# Nanobody substitutions against a GIY-YIG nuclease family protein

The target was a GIY-YIG nuclease family protein from the Bacteroidota/Chlorobiota group.

Target sequence: MDVQYYTYILKSTKDGKYYYGHSKDLTKRLKEHNAGKVRSTKGRRPFVILYSETFTSKSEAYKREIYFKSIEGYNYLRENRII

Starting nanobody, numbered sequentially along the chain: DVQLVESGGGLVQAGGSLRLSCAASGFTVSKDFMYWGRQAPGKGREWVSGIVPGDGTTYYADSVKGRFTISRDNAKNTLYLQMNNLKPEDTALYYCARLGTGRRSGLYWGQGTQVTVSS

In silico complex, binder last:
């Protein structure tokens, strides 16, 4: 199991709201967001990582990201005190 | 198994200082995302400060910038929060958190240590 994919949640320190994504490298991706290299988050910097889950497949990490963006995922995250 | 044990809380006058410690076992603090959070009575949890794995870049909530300093001691596997110029608004249960991406992945939290700042 040498390849890992992550579903992650960032919190904007500017607006207090969340960002959901997936990546192969959390530290690199966080730095990209905070360096202004991601158009959708550039104006909301800086971000901190709040949560992640690890998967061995990109499709599972993507499915989890979609779940977190759903109403059911929001409820899960709230109930487990993740957000 | 992952354990996080906070200490160093207490009662302090406004303007005072405290240093919180978070002793970690079951993982290496320098290899995971580590942060401090706090929860005041009747309020939601607030992210306070974090340190990233590897190079140790630090981040702070605006409410604590310039007063609080996060650090880690890799030899002791311990995370710290130096809190200076404390205010009554800083009164809360302070907890450390570890977000792991490898072995024993996931979010783990300590039980917290109480900080009470009197006016």
């Amino acid at each position: 199991m040498d390849v890992q994919y992550y579903t992650y949640i960032l919190k904007s320190t500017k607006d207090g709201k969340y960002y959901y994504g997936h990546s192969k490298d959390l530290t690199k991706r966080l730095k990209e967001h905070n360096a202004g290299k991601v158009r959708s988050t550039k104006g909301r910097r800086p971000f901190v990582i709040l949560y992640s889950e690890t998967f061995t497949s990109k499709s599972e990490a993507y499915k989890r990201e979609i779940y977190f963006k759903s109403i059911e995922g929001y409820n899960y995250l709230r109930e487990n005190r993740i957000i | 198994d992952v354990q996080l044990v906070e200490s160093g809380g207490g009662l302090v006058q406004a303007g005072g200082s405290l240093r919180l410690s978070c002793a970690a076992s079951g993982f290496t603090v320098s290899k995971d995302f580590m942060y401090w959070g706090r929860q005041a009575p009747g309020k939601g949890r607030e992210w306070v400060s974090g340190i990233v794995p590897g190079d140790g870049t630090t981040y702070y909530a605006d409410s604590v910038k310039g007063r609080f300093t996060i650090s880690r001691d890799n030899a002791k596997n311990t995370l710290y929060l130096q809190m200076n110029n404390l205010k009554p608004e800083d009164t809360a249960l302070y907890y450390c958190a570890r977000l792991g991406t490898g072995r024993r992945s996931g979010l783990y939290w300590g039980q917290g240590t109480q900080v009470t700042v009197s006016s």

All structures and binding outcomes here were predicted by computation, and none was measured.

## The CDR loops and the target's helix and strand residues

The first variant made the binder substitutions Y35L/Y59I in the starting design, the initial baseline. Y35 in CDR1 had grazed target I49 and L50, while Y59 in CDR2 had hydrogen-bonded to target N34 and rested against V48. Computed binding went down sharply. No reliable pose emerged, so neither lost tyrosine could be singled out as the cause.

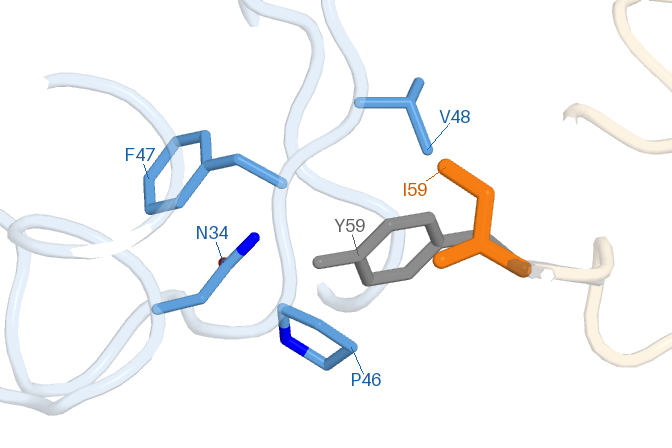
Y59I overlaid on the baseline pose near target N34, P46, F47 and V48, with the old side chain gray, the new one orange and target residues blue. These views use one predicted model apiece and draw its polar contacts as dashes; only those that persist from model to model count as bonds in the text.

F33L/L107F changed two hydrophobic contacts. F33 in CDR1 had spanned the target's helix residues L26 and T27 and strand residue I49, and L107 in CDR3 had leaned on target Y51. The predicted effect was strongly negative. The binder could not be placed with confidence, suggesting that hydrophobic character alone was not enough at one or both sites.

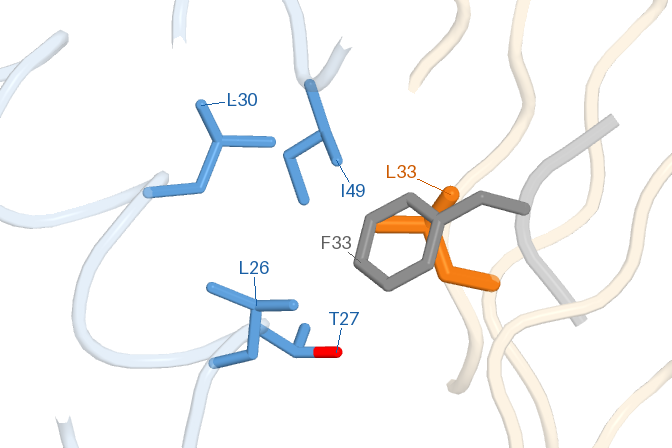
F33L beside target L26, T27, L30 and I49.

D32Y/P53W/T101N involved all three CDRs. D32 had made no lasting contact, P53 had brushed target T27, and T101 had touched target Y6 and L26, with a backbone hydrogen bond to T54. Computed binding fell steeply. Crowding by the new aromatic rings was one possible cause, but there was no dependable pose in which to check it.

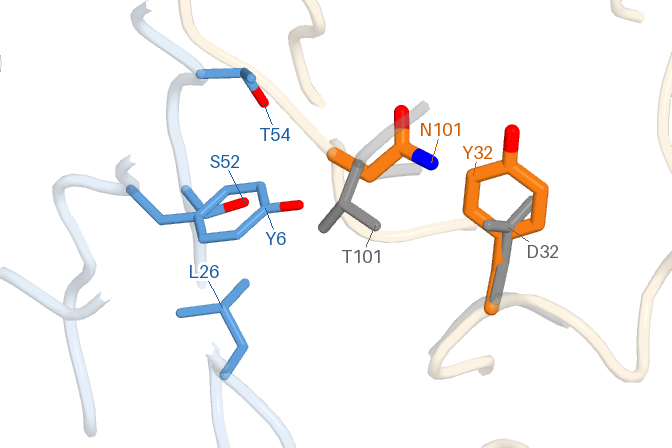
T101N and D32Y overlaid on the baseline pose, with target Y6, L26, S52 and T54.

S30R replaced a CDR1 serine that had no steady partner on the target. The predicted effect was about neutral, and the baseline stayed. Arginine found no partner either, which probably explained the tolerance, although binder Y59 gained packing against target N34.

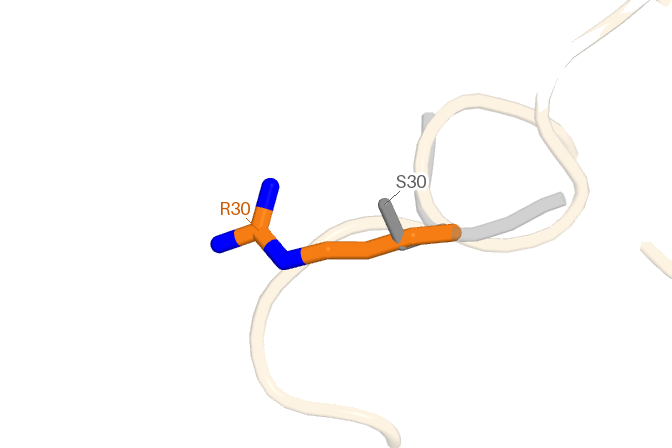
S30R, with no target residue near enough to draw.

L99I moved the branch point of a CDR3 side chain that lay against target strand residues I49, Y51 and S52. Computed binding was essentially unchanged, so leucine remained. Isoleucine kept those contacts and added target L50, while the backbones of binder G102 and G106 gained hydrogen bonds to target T54 and S52, respectively. Extra contacts did not automatically make a better design.

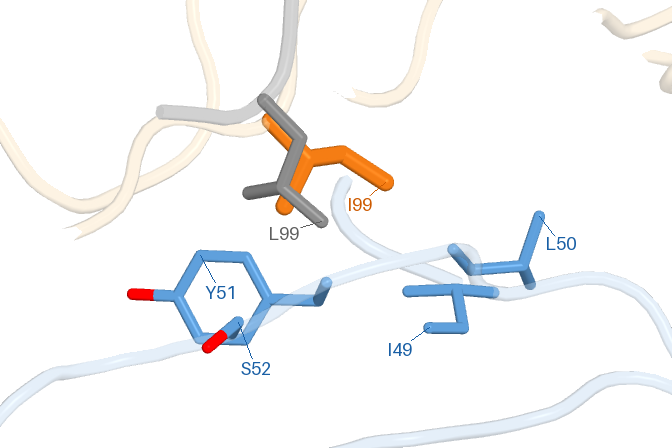
L99I against target I49, L50, Y51 and S52.

V52I/P53E/T58A lay wholly within CDR2. V52 and P53 had lightly touched target L30 and T27, respectively, and T58 had no consistent contact. The predicted effect was large and negative. No convincing complex formed in the model; losing proline's backbone restraint may have altered the loop, but that substitution was not isolated.

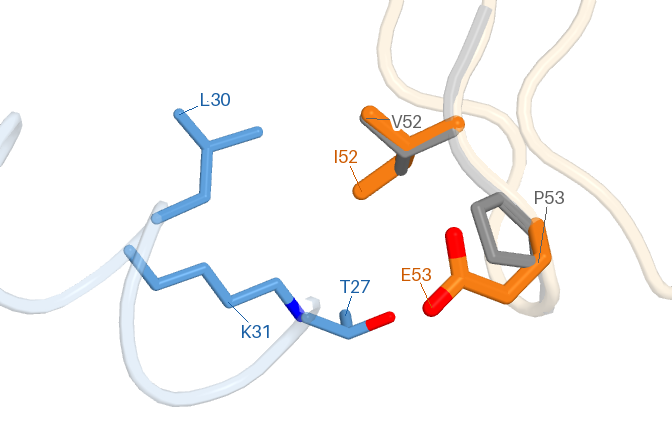
P53E and V52I overlaid on the baseline pose near target T27, L30 and K31.

Y35D/Y59H/L99Y changed residues facing the target's strand. Y35 had skimmed target I49 and L50, Y59 had met N34 and V48, and L99 had covered I49, Y51 and S52. Computed binding went far down, leaving the pose uncertain. A charged aspartate beside hydrophobic residues could have been costly, though the other substitutions might also have contributed.

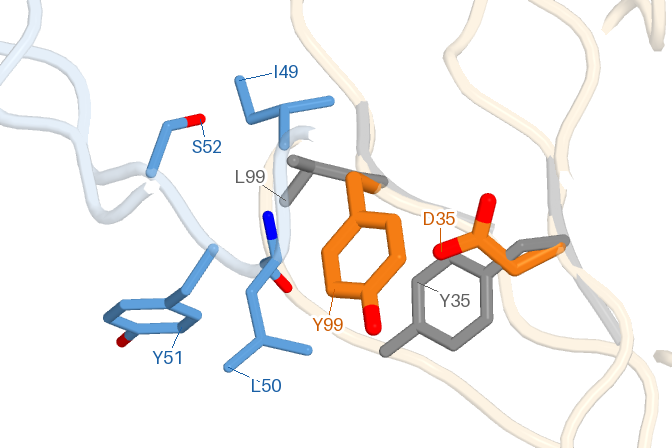
L99Y and Y35D overlaid on the baseline pose along target I49, L50, Y51 and S52.

In D55Y/Y59S, the original CDR2 aspartate had formed a salt bridge with target K31, and the tyrosine had contacted target N34 and V48. The predicted effect was strongly negative, and no pose could be trusted. Removing the charge opposite the lysine was a plausible cause, inseparable here from the change at binder position 59.

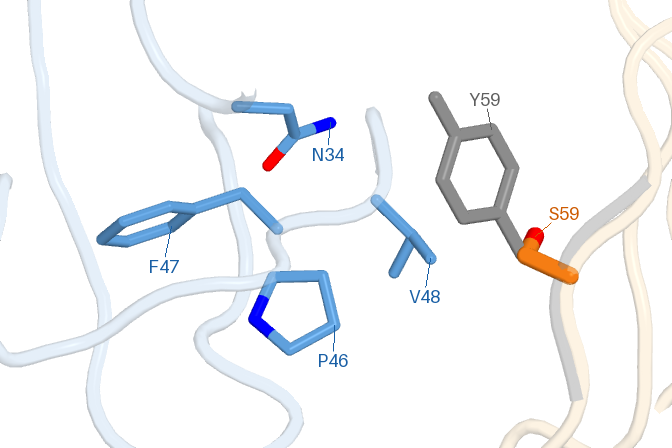
Y59S overlaid on the baseline pose near target N34, P46, F47 and V48.

L107G removed the CDR3 side chain that had rested on target Y51. Computed binding went down. Glycine held no contact and the pose shifted: binder W47, V52 and Y59 gained packing with target T13, T27 and N34, while binder R45, Y59 and T101 lost it with target R81, V48 and Y6. The leucine probably helped seat the binder, through its packing or by being less flexible than glycine.

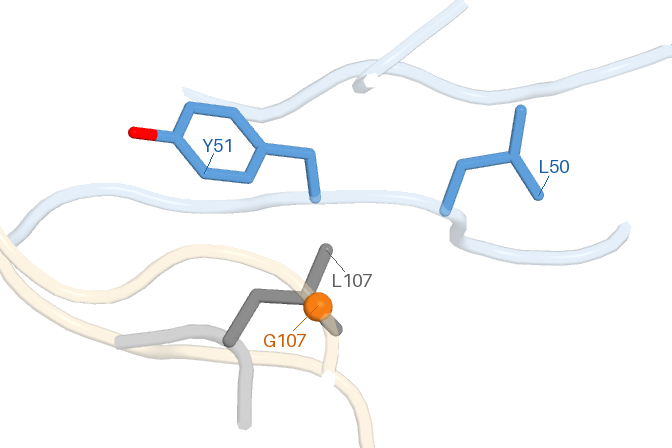
L107G beside target L50 and Y51.

F33T/D55E/S105Y replaced the ring against target L26, T27 and I49, the aspartate paired with target K31, and a CDR3 serine that grazed target T54. Computed binding dropped a long way. With no credible pose the cause stayed open, but glutamate preserved the negative charge, whereas threonine offered much less packing surface than phenylalanine.

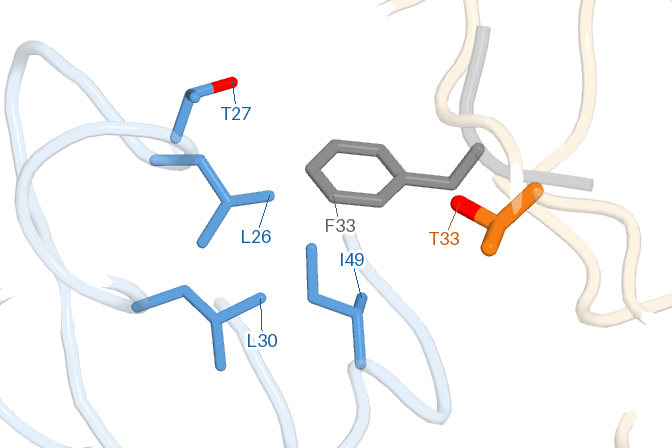
F33T near target L26, T27, L30 and I49.

## Around the target's P46 to T54 segment and the start of CDR1

Y59N exchanged the tyrosine that had hydrogen-bonded to target N34 and touched V48 for a smaller amide. The predicted effect was positive, and this variant became the baseline. Asparagine kept the V48 contact without the bond to N34. That bond was evidently dispensable, although the contacts did not explain the gain.

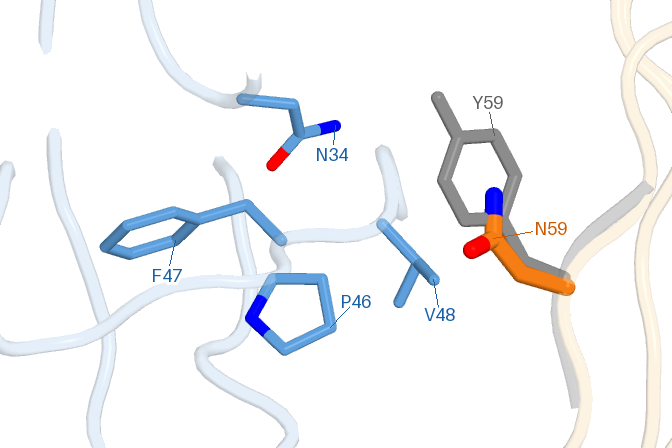
Y59N beside target N34, P46, F47 and V48.

S30R/D32S altered two CDR1 residues, neither of which had steadily touched the target. Computed binding went down sharply. The new residues made no lasting contacts either, so the interface offered no explanation. S30R alone had been neutral in the starting design, but that did not establish that D32S alone was harmful.

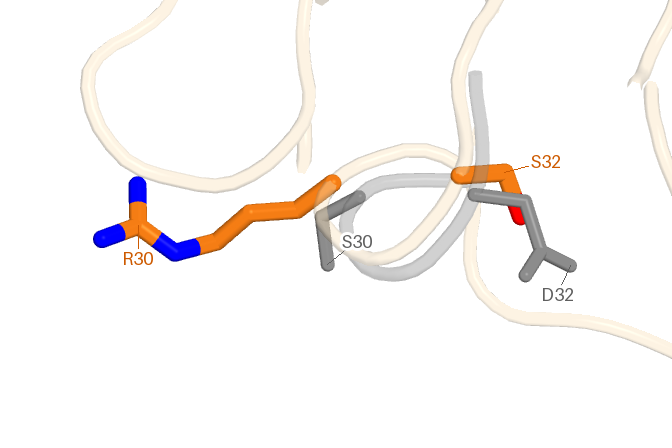
S30R and D32S, with no target residue close enough to show.

N59F/L99Y put aromatic rings where asparagine had touched target V48 and leucine had met target I49, Y51 and S52. Computed binding went up, and both substitutions entered the baseline. F59 spread across target P46, F47 and V48, while Y99 lay along target I49, L50 and Y51 and hydrogen-bonded to the backbone and side chain of S52.

Binder Y35 also settled against target V48 and I49, bonding to the I49 backbone. Framework R45 lost its contacts with target R81, including a close approach of like charges. Better coverage of the largely hydrophobic strand probably helped, though neither substitution could take the credit alone.

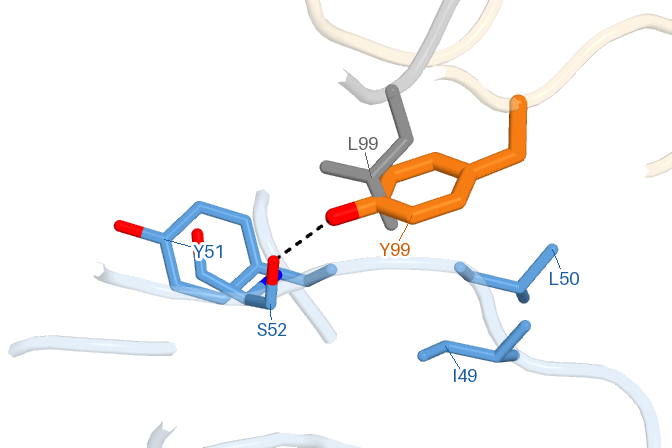
L99Y along target I49, L50, Y51 and S52.

D32S/Y99L/S105A restored leucine in place of the tyrosine that had covered target I49 to Y51 and bonded to S52; D32 and S105 had no stable contacts. The predicted effect was positive, making this the new baseline. L99 touched only target I49, and binder T101 lost its packing with target Y6. However, A105 formed a backbone-to-backbone hydrogen bond with target S52, the backbones of binder G102 and R103 bonded to target T54, and binder R104 met target Y51.

CDR3 appeared to have traded side-chain contacts for backbone pairing along the target strand, although the responsible substitution was not isolated. D32S had now appeared in both a loss and a gain, a warning against judging one substitution by its group.

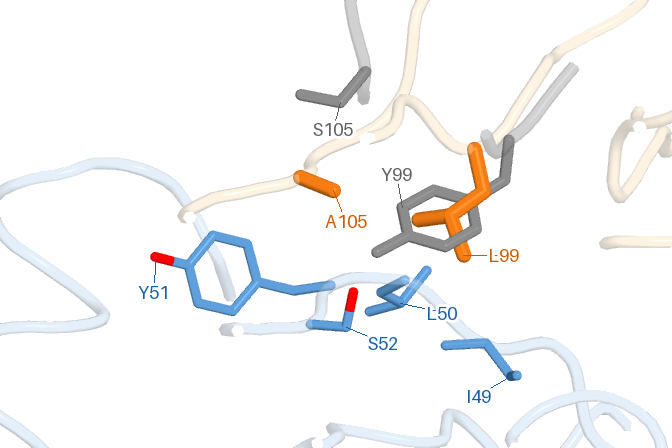
Y99L and S105A with target I49, L50, Y51 and S52.

## CDR1 and CDR2 against the target helix

F33P replaced the ring that now contacted target L26, T27, L30 and I49. Computed binding went down. Proline made no steady contact, and binder Y35 lost its packing against target I49. This single substitution suggested that phenylalanine bridged helix and strand while supporting Y35, though proline could also have distorted the backbone.

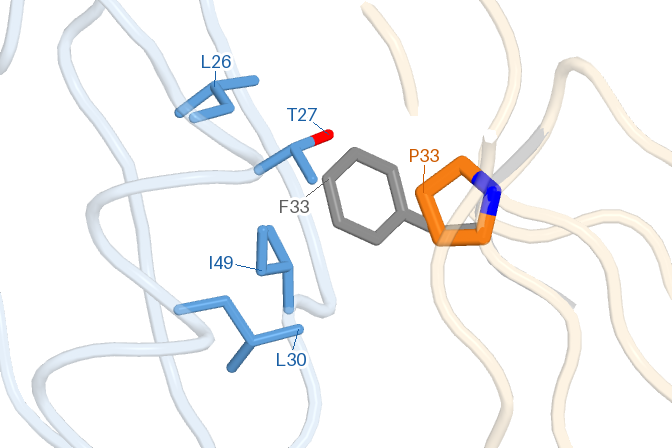
F33P beside target L26, T27, L30 and I49.

F33H/T57N/G102D changed the same ring, a CDR2 threonine resting on target K31, and the CDR3 glycine whose backbone bonded to target T54. The predicted effect was heavily negative, with no reliable placement of the binder. Histidine may have been too polar for its patch, or aspartate may have disturbed the CDR3 backbone.

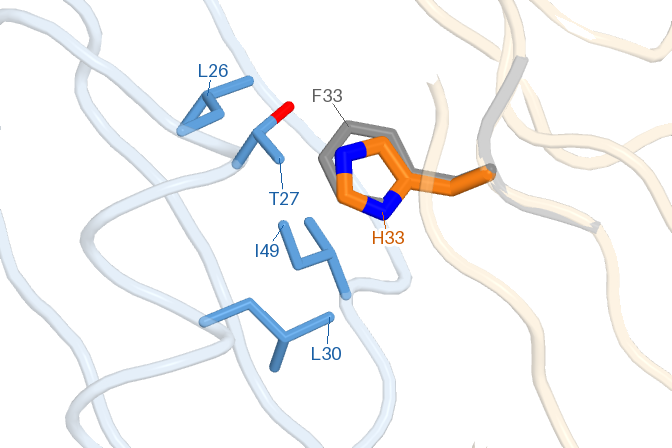
F33H overlaid on the baseline pose near target L26, T27, L30 and I49.

P53D/F59L replaced the proline against target T27 and the ring across target P46, F47 and V48. Computed binding fell far below the baseline. The pose was unresolved, so a loosened CDR2 and reduced coverage of the target remained only possible explanations.

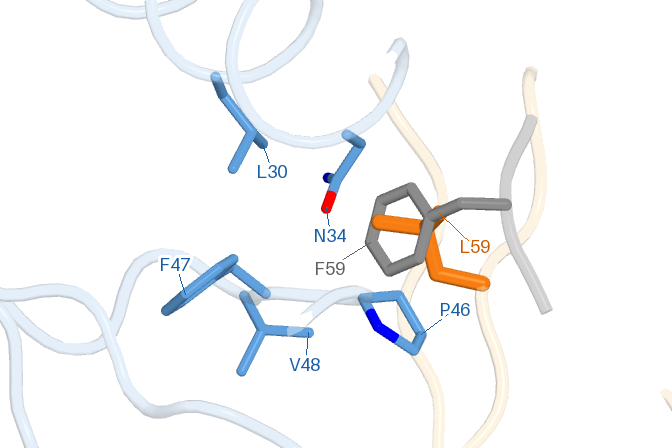
F59L with target L30, N34, P46, F47 and V48.

F33I/V52W redistributed bulk beside the helix, where F33 had touched target L26, T27, L30 and I49, and V52 had touched target T27 and K31. The predicted effect was strongly negative. Tryptophan kept valine's contacts and reached target L30, but isoleucine only brushed I49. Binder Y35 lost its packing with target I49, and binder G102 its bond to target T54. Added bulk at the helix apparently could not make up for these losses, and may have contributed to them.

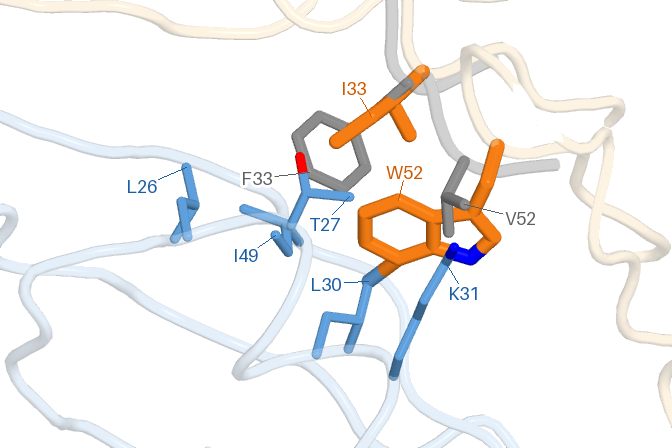
V52W and F33I near target L26, T27, L30, K31 and I49.

## The whole interface

The best design came from the D32S/Y99L/S105A variant and differed from the start by D32S/Y59F/S105A. Its modelled interface was confident, and its computed binding was far above that of the starting design.

Final sequence: DVQLVESGGGLVQAGGSLRLSCAASGFTVSKSFMYWGRQAPGKGREWVSGIVPGDGTTFYADSVKGRFTISRDNAKNTLYLQMNNLKPEDTALYYCARLGTGRRAGLYWGQGTQVTVSS

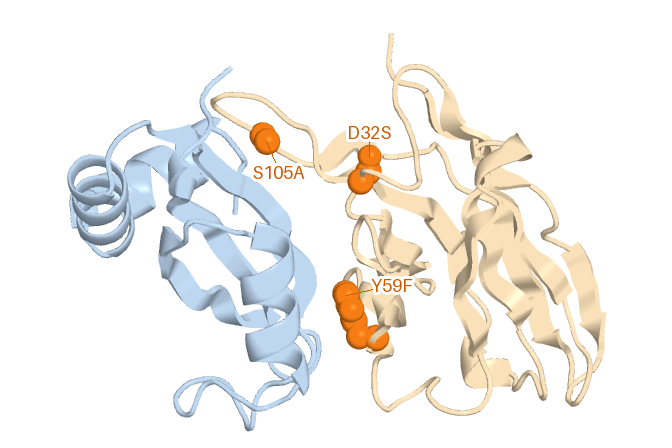
The final complex, with the target pale blue, the binder pale orange and side chains that differ from the start as orange spheres.

The predictions favored aromatic coverage of the target's hydrophobic surface: binder F33 between the helix and I49, Y35 on V48 and I49, framework W47 on V48 and L50, and F59 across P46 to V48. Position 59 did not strictly need a ring, since asparagine outperformed tyrosine. At the helix, the favored design paired acidic D55 with target K31, while binder V52, P53 and T57 packed around target T27 and K31.

In CDR3, the predictions favored backbone hydrogen bonds from G102, R103 and A105 to target T54 and S52, with binder R104 forming a salt bridge to target E53 despite lying near R64. Binder position 99 accepted leucine, isoleucine or tyrosine in suitable backgrounds, and position 107, finally against target L50, preferred leucine to glycine.

The clearest substitutions to avoid were F33P and L107G, each of which lowered computed binding alone. Every combination replacing binder F33, Y35, P53 or D55 also fared much worse, so the predictions favored keeping these residues, although those variants could not assign individual blame.